Substitutions in a nanobody designed against an EfeO-type cupredoxin-like protein

The target is an EfeO-type cupredoxin-like domain-containing protein from Alphaproteobacteria, possibly a single domain of the full protein. Its sequence: MPLSRRQFLLAASIAPFSAGLATSANATTTHEVSIEGFAFSPASLSIAAGDTVTFTNNDAAPHTATAQSAGLDTGTLNSGDSESLTFNTPGTFAYRCRFHPAMRGTVTVT

The site is a stretch of β-strand with neighboring loops and a short helix. The binder is a nanobody (VHH) that starts from this sequence: QVQLQESGGGLVQAGGSLRLSCTTSGRLSDNYYVSWFRQAPGEEREFVGAIRLSSGRTDYADSVKGRFTISRDNAKNTFYLQMNSLKTEDTAVYYCAATNDFLYSRADRYKYWGQGTQVTVSS

A model of the two together, with the target as the first chain:
Amino acid sequence: MPLSRRQFLLAASIAPFSAGLATSANATTTHEVSIEGFAFSPASLSIAAGDTVTFTNNDAAPHTATAQSAGLDTGTLNSGDSESLTFNTPGTFAYRCRFHPAMRGTVTVT
Amino acid sequence: QVQLQESGGGLVQAGGSLRLSCTTSGRLSDNYYVSWFRQAPGEEREFVGAIRLSSGRTDYADSVKGRFTISRDNAKNTFYLQMNSLKTEDTAVYYCAATNDFLYSRADRYKYWGQGTQVTVSS
């Protein structure tokens, strides 16, 4: 009988608690922001440092998510386009659409 | 792990041109930036420019705008820095680097660096 029972016991031995150390290497999340109706949804997003935000334009009109002074910019998203930005630095990043400045959102990174 | 290797540095007279190359081990994800930094003796590393892999959009430090151009050859995992109208103050070791952080102009956001290539601009 190959190792399968012993492997189950070793797996149940909580030795993978040291594999919990592996979780420290890649515990990041991708968050979604939808652009529709000339608005960002959610308009306020809280994420952890190291997380990624994917912006998807579900409008027919082109949009961006841009914070010029912070260097945050998806570039132009045409209808159906997506772009991802990774946030490694804690802070609050207020952004808007360059074409439609009343469209505003915020990513808070802790 | 991503490995980066610069090449193409050398000695050039002021007003001249030089093209640097940066090859990467394998293909970087589209959410990355590949950037060039430079370091003169006794100085900190200075941002030169970046290219966003998803879009090809580029950005440059004010000191090099209009003179330097970044481009990509996807078939070879190669990125170029074309340097025109070189000045003596462009003398430095040039590094390519890669990050997925949107703060691409900050050197402390980069984990993957090449070994550097020397560019010397003589008058």
């Amino acid at each position: 009988m190959p190792l399968s029972r012993r492997q189950f016991l070793l797996a149940a031995s909580i030795a993978p608690f040291s594999a919990g150390l592996a979780t420290s290497a890649n515990a990041t999340t991708t968050h979604e922001v939808s652009i529709e109706g000339f608005a960002f949804s959610p308009a306020s997003l809280s994420i952890a440092a190291g997380d990624t935000v994917t912006f998807t334009n579900n409008d027919a009109a082109p949009h961006t998510a841009t914070a010029q002074s912070a260097g945050l910019d998806t570039g132009t998203l045409n209808s159906g386009d997506s772009e991802s930005l990774t946030f490694n630095t804690p802070g609050t990043f207020a952004y808007r659409c360059r074409f439609h400045p009343a469209m505003r959102g915020t990513v808070t990174v802790t | 792990q991503v490995q980066l290797q610069e090449s193409g540095g050398g000695l050039v007279q002021a007003g001249g041109s030089l093209r640097l190359s940066c090859t990467t081990s394998g293909r970087l994800s589209d959410n990355y930036y590949v950037s060039w930094f430079r370091q003169a003796p006794g100085e900190e590393r200075e941002f030169v420019g970046a290219i966003r892999l998803s879009s090809g959009r580029t950005d440059y430090a004010d000191s090099v705008k209009g003179r330097f151009t970044i481009s990509r050859d996807n078939a070879k995992n190669t990125f170029y820095l074309q340097m025109n109208s070189l000045k003596t103050e462009d003398t430095a070791v040039y590094y390519c680097a890669a990050t997925n952080d949107f703060l691409y102009s900050r050197a402390d956001r980069y984990k993957y660096w090449g070994q550097g290539t020397q560019v010397t601009v003589s008058s």

Residues are numbered sequentially along each chain, without an antibody numbering scheme. All structures and outcomes here are computed predictions, and no affinity has been measured.

Two of the binder's antigen-binding loops form the starting interface. In CDR2, R52 and S54 meet target E83, while R57 pairs with target D73. In CDR3, F102 lies among target G71, L72, L85, F87 and F93, while N100, D101, L103 and R109 line target T86, N88 and T89. Each variant is built on the best design so far and compared with it, and its substitutions are kept only if it scores higher.

Variant 1. S54→H and R57→Y, both in CDR2, together score below the starting design. Serine hydrogen-bonds to target E83, and arginine gives target D73 a salt bridge and a hydrogen bond to its backbone. The variant cannot be placed reliably on the target. Removing a positive charge beside acidic residues may contribute, but the two effects cannot be separated.

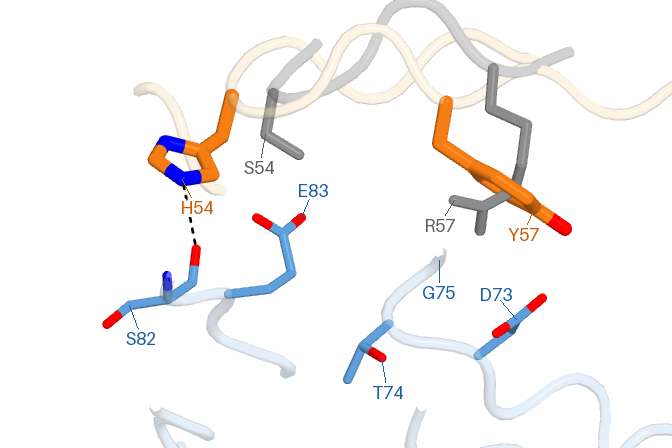
S54→H and R57→Y near target D73, T74 and E83, with old side chains in gray, new ones in orange and target residues in blue. Dashes in these pictures mark polar contacts in a single prediction; the discussion ignores those that don't recur across predictions.

Variant 2. L103→A in CDR3 brings a large predicted gain. Leucine rests against target T89, whereas alanine only grazes target A70, and binder N100 acquires a hydrogen bond to target N88. The smaller side chain may let the loop settle more closely against the site. A103 is carried forward.

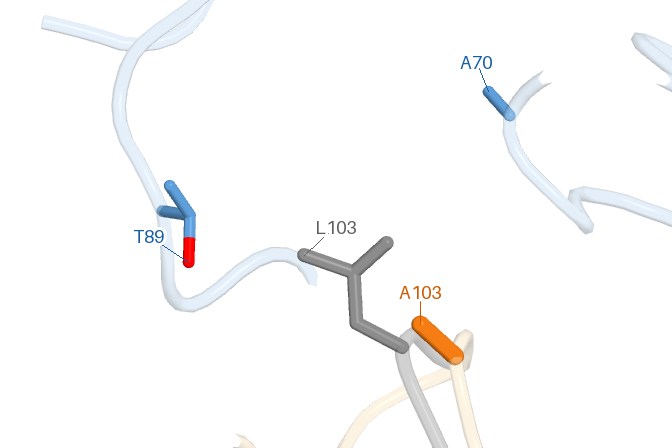
L103→A with target A70 and T89.

Variant 3. With D101→I and A103→F in CDR3, the nanobody is expected to be a much weaker binder. Isoleucine cannot reproduce the aspartate side chain's hydrogen bonding to target N88, and phenylalanine puts a bulky ring where alanine brushes target A70. Either could be responsible, and no dependable bound arrangement emerges to distinguish them.

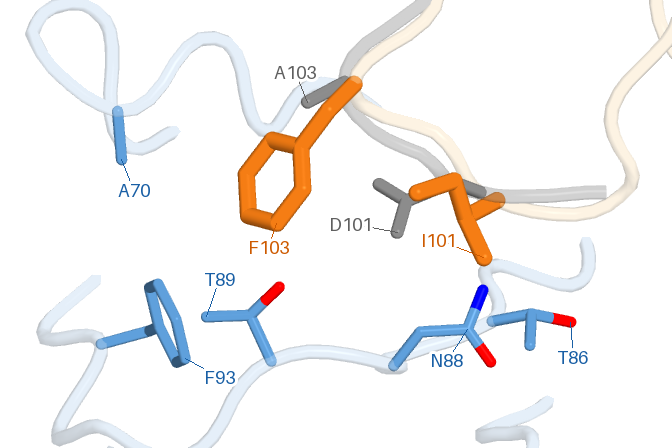
D101→I and A103→F, overlaid on the earlier design's pose, with target A70, N88 and T89.

Variant 4. The CDR3 pair N100→D and R109→D is computed to be strongly unfavorable. D100 keeps the asparagine's packing against target T86 and its hydrogen bond to target N88. D109 turns a faint contact with target T89 into a hydrogen bond, and binder D101 gains one to the backbone of target N88. These contacts do not explain the loss, though the added negative charge could be costly near an acidic site.

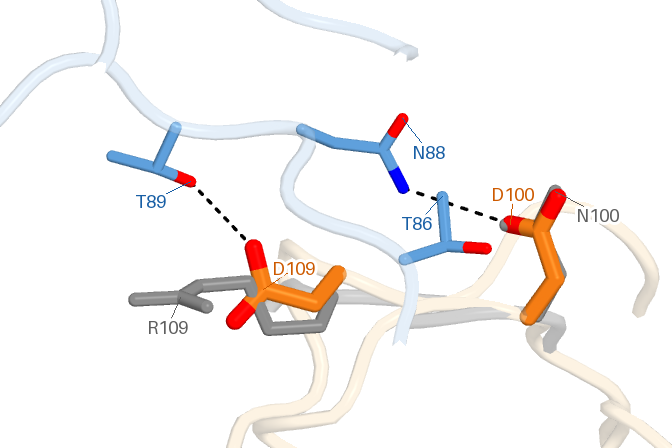
N100→D and R109→D with target T86, N88 and T89.

Variant 5. N31→T in CDR1 with N100→Y in CDR3 scores far below the best design so far. N31 only skims target T86, while N100 lies against it and hydrogen-bonds to target N88. A tyrosine ring may fit poorly in that polar spot, but the variant's placement is uncertain and neither substitution is tested alone.

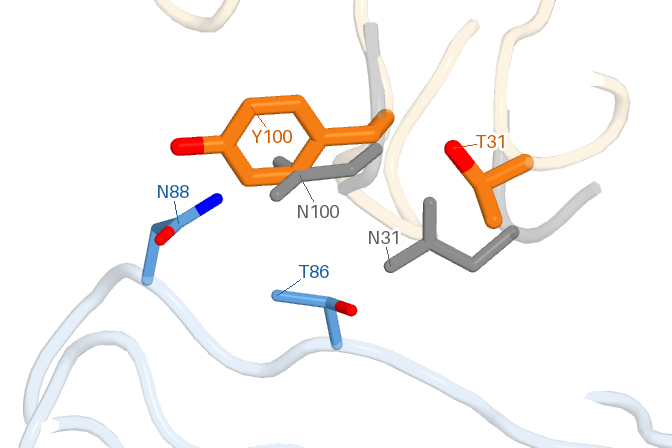
N31→T and N100→Y with target T86 and N88.

Variant 6. R109→P in CDR3 is predicted to be deleterious. Arginine now makes only glancing contact with target T89, and proline has no stable contact with the target. Binder D101 gains a hydrogen bond to the backbone of target N88, which does not offset the change. With so little contact lost, the cost may come from proline restricting the loop's backbone.

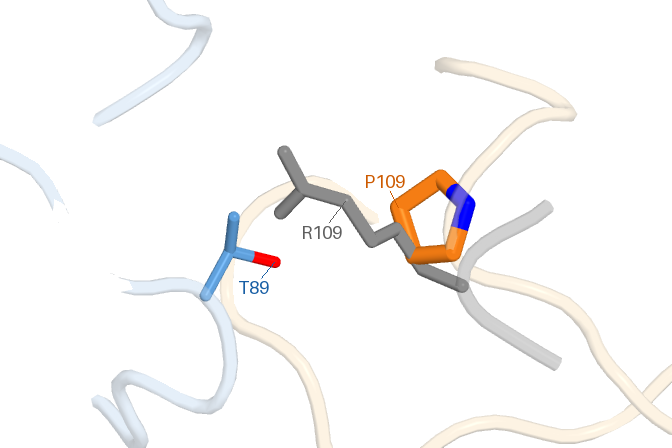
R109→P beside target T89.

Variant 7. Combining R57→L in CDR2 with R109→Y in CDR3 gives a large predicted loss. In the best design so far, R57 hydrogen-bonds to the backbone of target T74, and R109 just reaches target T89. The variant has no well-defined position on the target. Losing that hydrogen bond or the two positive charges could each matter.

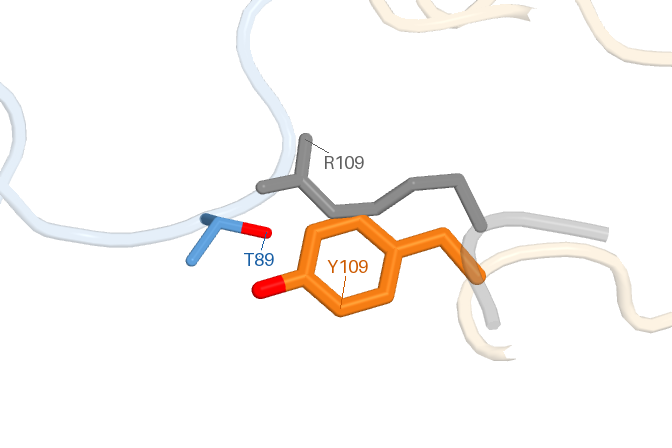
R109→Y, overlaid on the earlier design's pose, beside target T89.

Variant 8. Y33→D in CDR1 and A103→V in CDR3 are together computed to be highly unfavorable. The original residues lightly touch target L85 and A70, respectively, and their replacements cannot be located with confidence. Aspartate may put a charge too near a hydrophobic side chain, or the branched valine may crowd the loop.

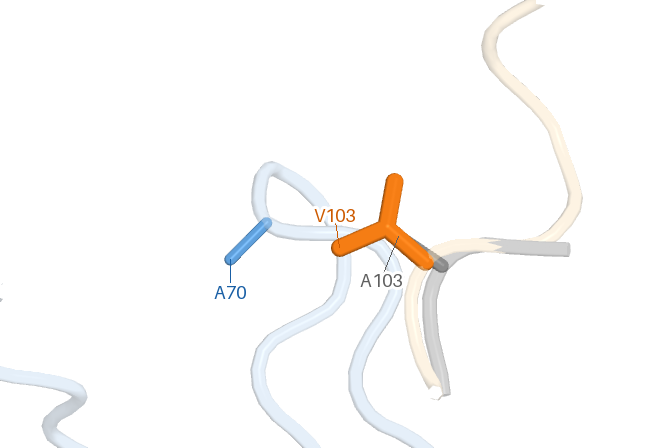
A103→V beside target A70.

Variant 9. A nanobody carrying Y33→G and D101→R is expected to bind much more weakly. Glycine removes the CDR1 ring that borders target L85, while arginine reverses the charge of the CDR3 residue that hydrogen-bonds to target N88. Either could unsettle the interface, but the modelled complex is too uncertain to show how.

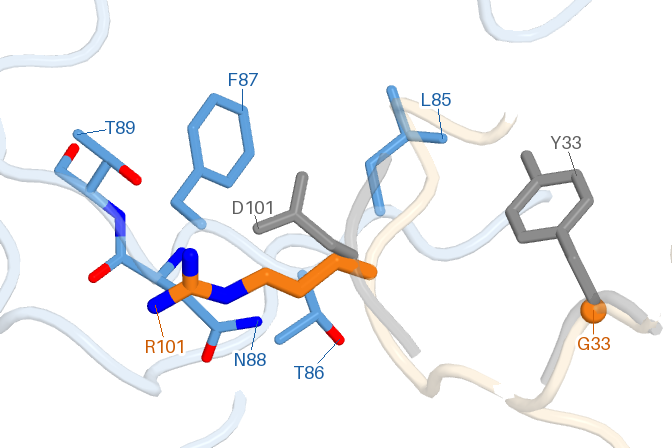
Y33→G and D101→R, overlaid on the earlier design's pose, with target L85 through T89.

Variant 10. F102→P in CDR3 is predicted to be severely deleterious. Phenylalanine nestles among target G71, L72, L85, F87 and F93, and its backbone hydrogen-bonds to that of target T86. Proline lacks both the aromatic ring and a backbone amide hydrogen, so it probably disrupts packing and backbone pairing together. No convincing bound arrangement remains.

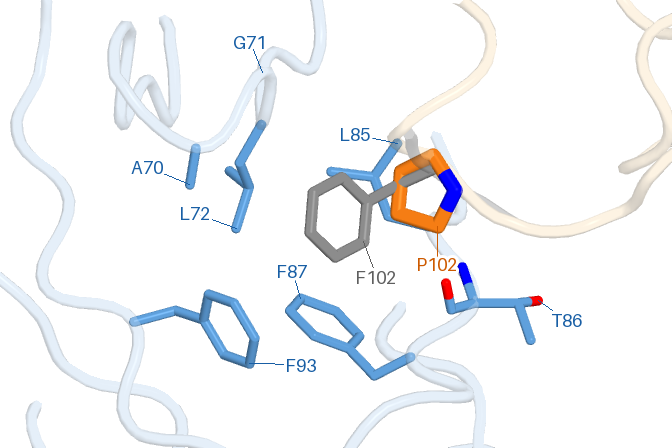
F102→P, overlaid on the earlier design's pose, with target L72, L85, T86, F87 and F93.

Variant 11. Y33→W in CDR1 plus N100→R in CDR3 produces a large predicted loss. Both enlarge a side chain, one at the edge of target L85 and the other where asparagine engages target T86 and N88. Crowding is a plausible cause, although the new contacts cannot be read reliably.

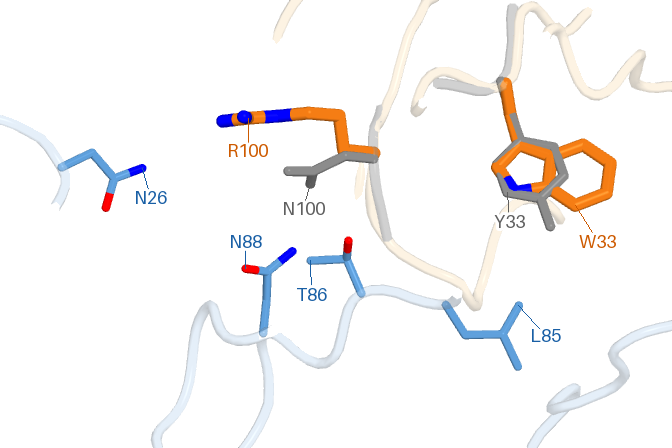
Y33→W and N100→R with target L85, T86 and N88.

Variant 12. R52→H in CDR2 with R109→L in CDR3 is predicted to be neutral. R52 forms a salt bridge with target E83 and a hydrogen bond to the backbone of target S84, whereas histidine only hydrogen-bonds to E83. Leucine gives up the marginal contact with target T89. Histidine may be an adequate partner for the glutamate, or the substitutions may offset each other. Neither is kept.

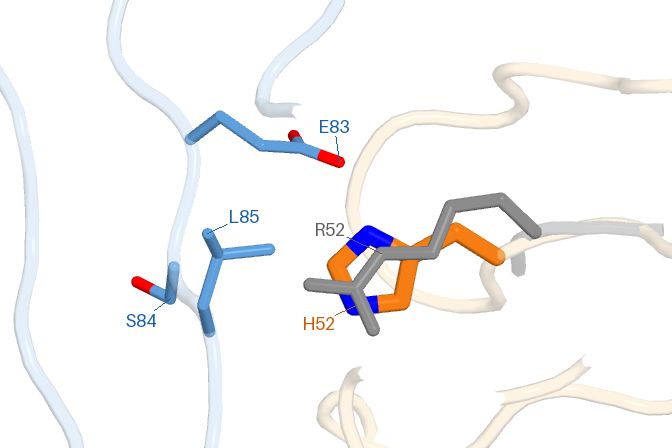
R52→H with target E83, S84 and L85.

Variant 13. R52→N alone scores below the best design so far. Asparagine hydrogen-bonds to target E83 but loses the salt bridge and the bond to target S84, which may account for the drop. Histidine makes the same kind of contact in variant 12, so contacts alone do not explain why the two variants differ.

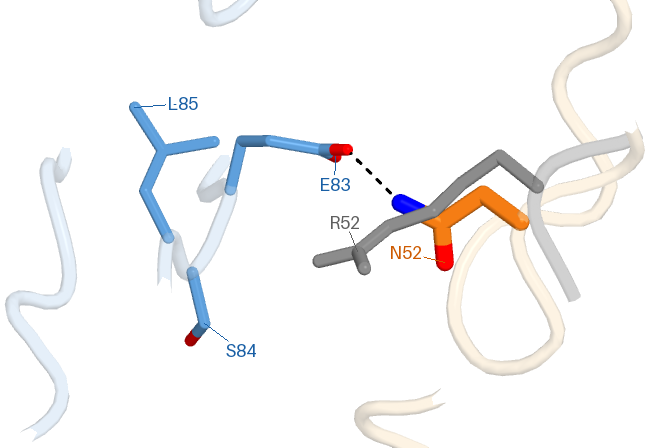
R52→N with target E83, S84 and L85.

Variant 14. R52→L is computed to be strongly unfavorable. Leucine merely grazes target E83, and its side chain can form neither of arginine's polar interactions. Its larger penalty compared with asparagine suggests that this part of the target needs at least a hydrogen-bonding partner.

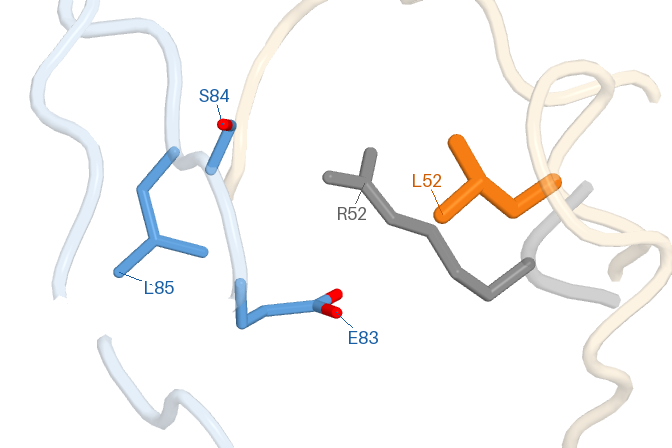
R52→L with target E83, S84 and L85.

Variant 15. F102→I and R109→T in CDR3 are expected to make a far weaker binder. Isoleucine retains the backbone bond to target T86 and the packing with target L72, L85, F87 and F93, but loses target G71. Threonine drops the light touch on target T89, and binder N31 gains a hydrogen bond to target T86. A branched side chain may fill the hydrophobic patch less well than a flat ring, though T109 could share the blame.

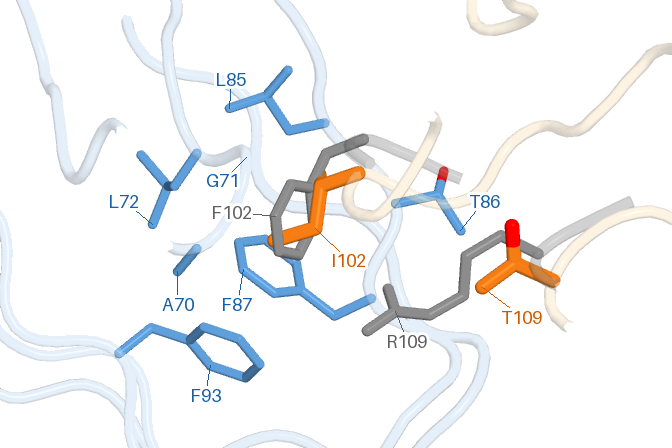
F102→I and R109→T with target G71, L72, L85, F87 and F93.

Variant 16. S105→R and D108→E in CDR3 are together predicted to be beneficial. Neither position holds a lasting contact with the target, before or after. However, binder R106 now hydrogen-bonds to the backbone of target S69 and rests against target A70. The effect therefore seems indirect, perhaps through a change in loop shape, and cannot be assigned to either substitution. Both are carried forward alongside A103.

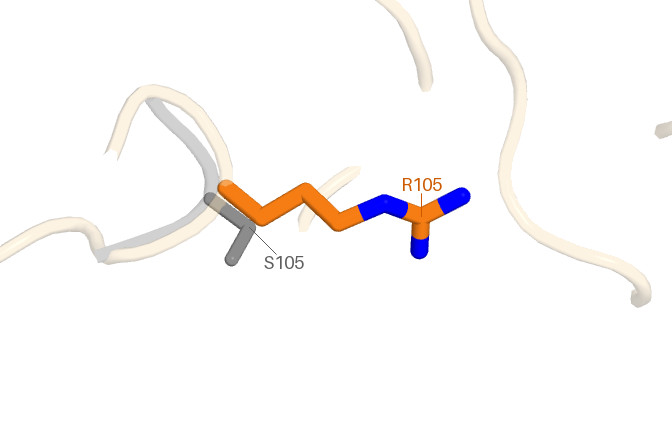
S105→R, with no target residue near enough to be drawn.

Variant 17. F102→S scores far below the new best design so far. The small, polar serine replaces the ring that sits among target G71, L72, L85, F87 and F93, and the binder no longer finds a reliable position. Serine can still make backbone hydrogen bonds, so this result points to the importance of the side chain itself.

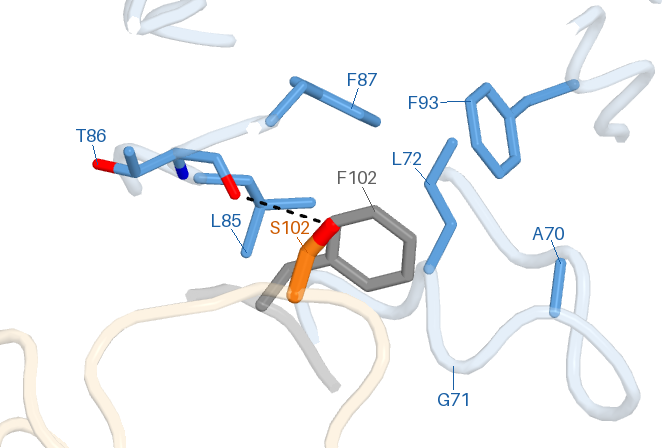
F102→S with target G71, L72, L85, F87 and F93.

Variant 18. D101→N in CDR3 results in a large predicted loss. Aspartate hydrogen-bonds to target N88, while the asparagine variant yields no trustworthy complex. The two side chains are similar in size and both can form hydrogen bonds, which suggests that the charged carboxylate matters, either at the interface or in shaping the loop.

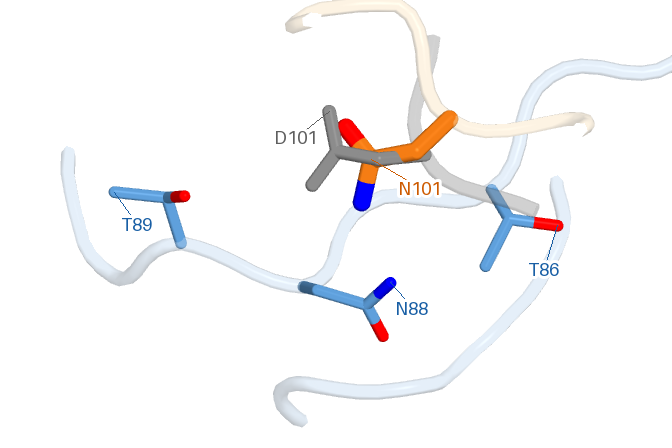
D101→N with target T86, N88 and T89.

Variant 19. N31→S in CDR1 scores about level with the best design so far. Asparagine brushes target T52 and T86, and serine makes no persistent contact, so those peripheral touches appear to contribute little. The substitution is not kept.

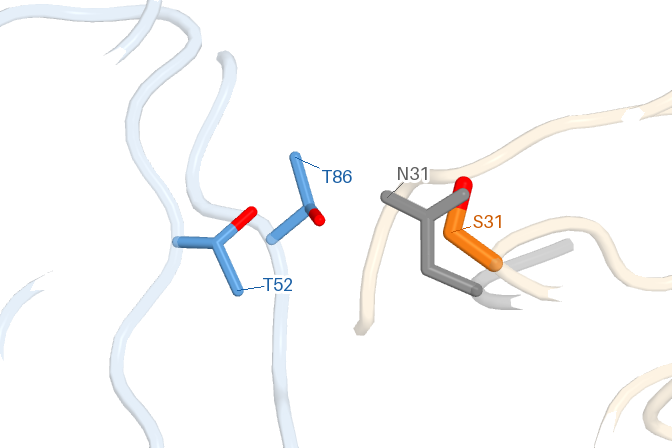
N31→S with target T52 and T86.

The overall best is variant 16, which carries L103→A, S105→R and D108→E. It scores far above the starting design, and its interface is predicted with moderate confidence. Its sequence: QVQLQESGGGLVQAGGSLRLSCTTSGRLSDNYYVSWFRQAPGEEREFVGAIRLSSGRTDYADSVKGRFTISRDNAKNTFYLQMNSLKTEDTAVYYCAATNDFAYRRAERYKYWGQGTQVTVSS

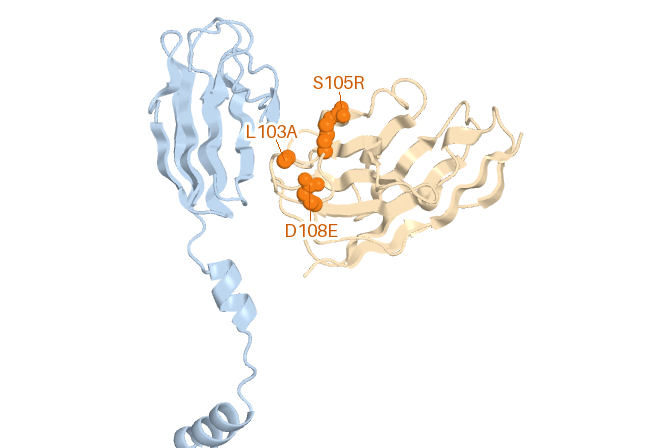
The final complex, with the target in pale blue, the binder in pale orange and side chains that differ from the start as orange spheres.

The predictions favor a binder anchored by CDR3, with phenylalanine at 102 covering the target's hydrophobic patch and pairing its backbone with target T86. Beside it, they favor asparagine at 100 and aspartate at 101, both hydrogen-bonded to target N88. The evidence for D101 is more direct, since position 100 is never changed alone. In CDR2, position 52 is best given a polar partner for target E83. Arginine also reaches the backbone of target S84, and histidine is tolerated in the one combination tried.

Around this core, the predictions favor a small residue, alanine, at binder position 103, and the R105 and E108 pair, with which binder R106 engages target S69 and A70. They argue against replacing the ring at 102, neutralizing D101, putting leucine at 52 or 103, placing proline at 109, or making 100 and 109 acidic together. Extra hydrogen bonds alone are an unreliable guide, since several variants gain them and are still predicted to bind more weakly.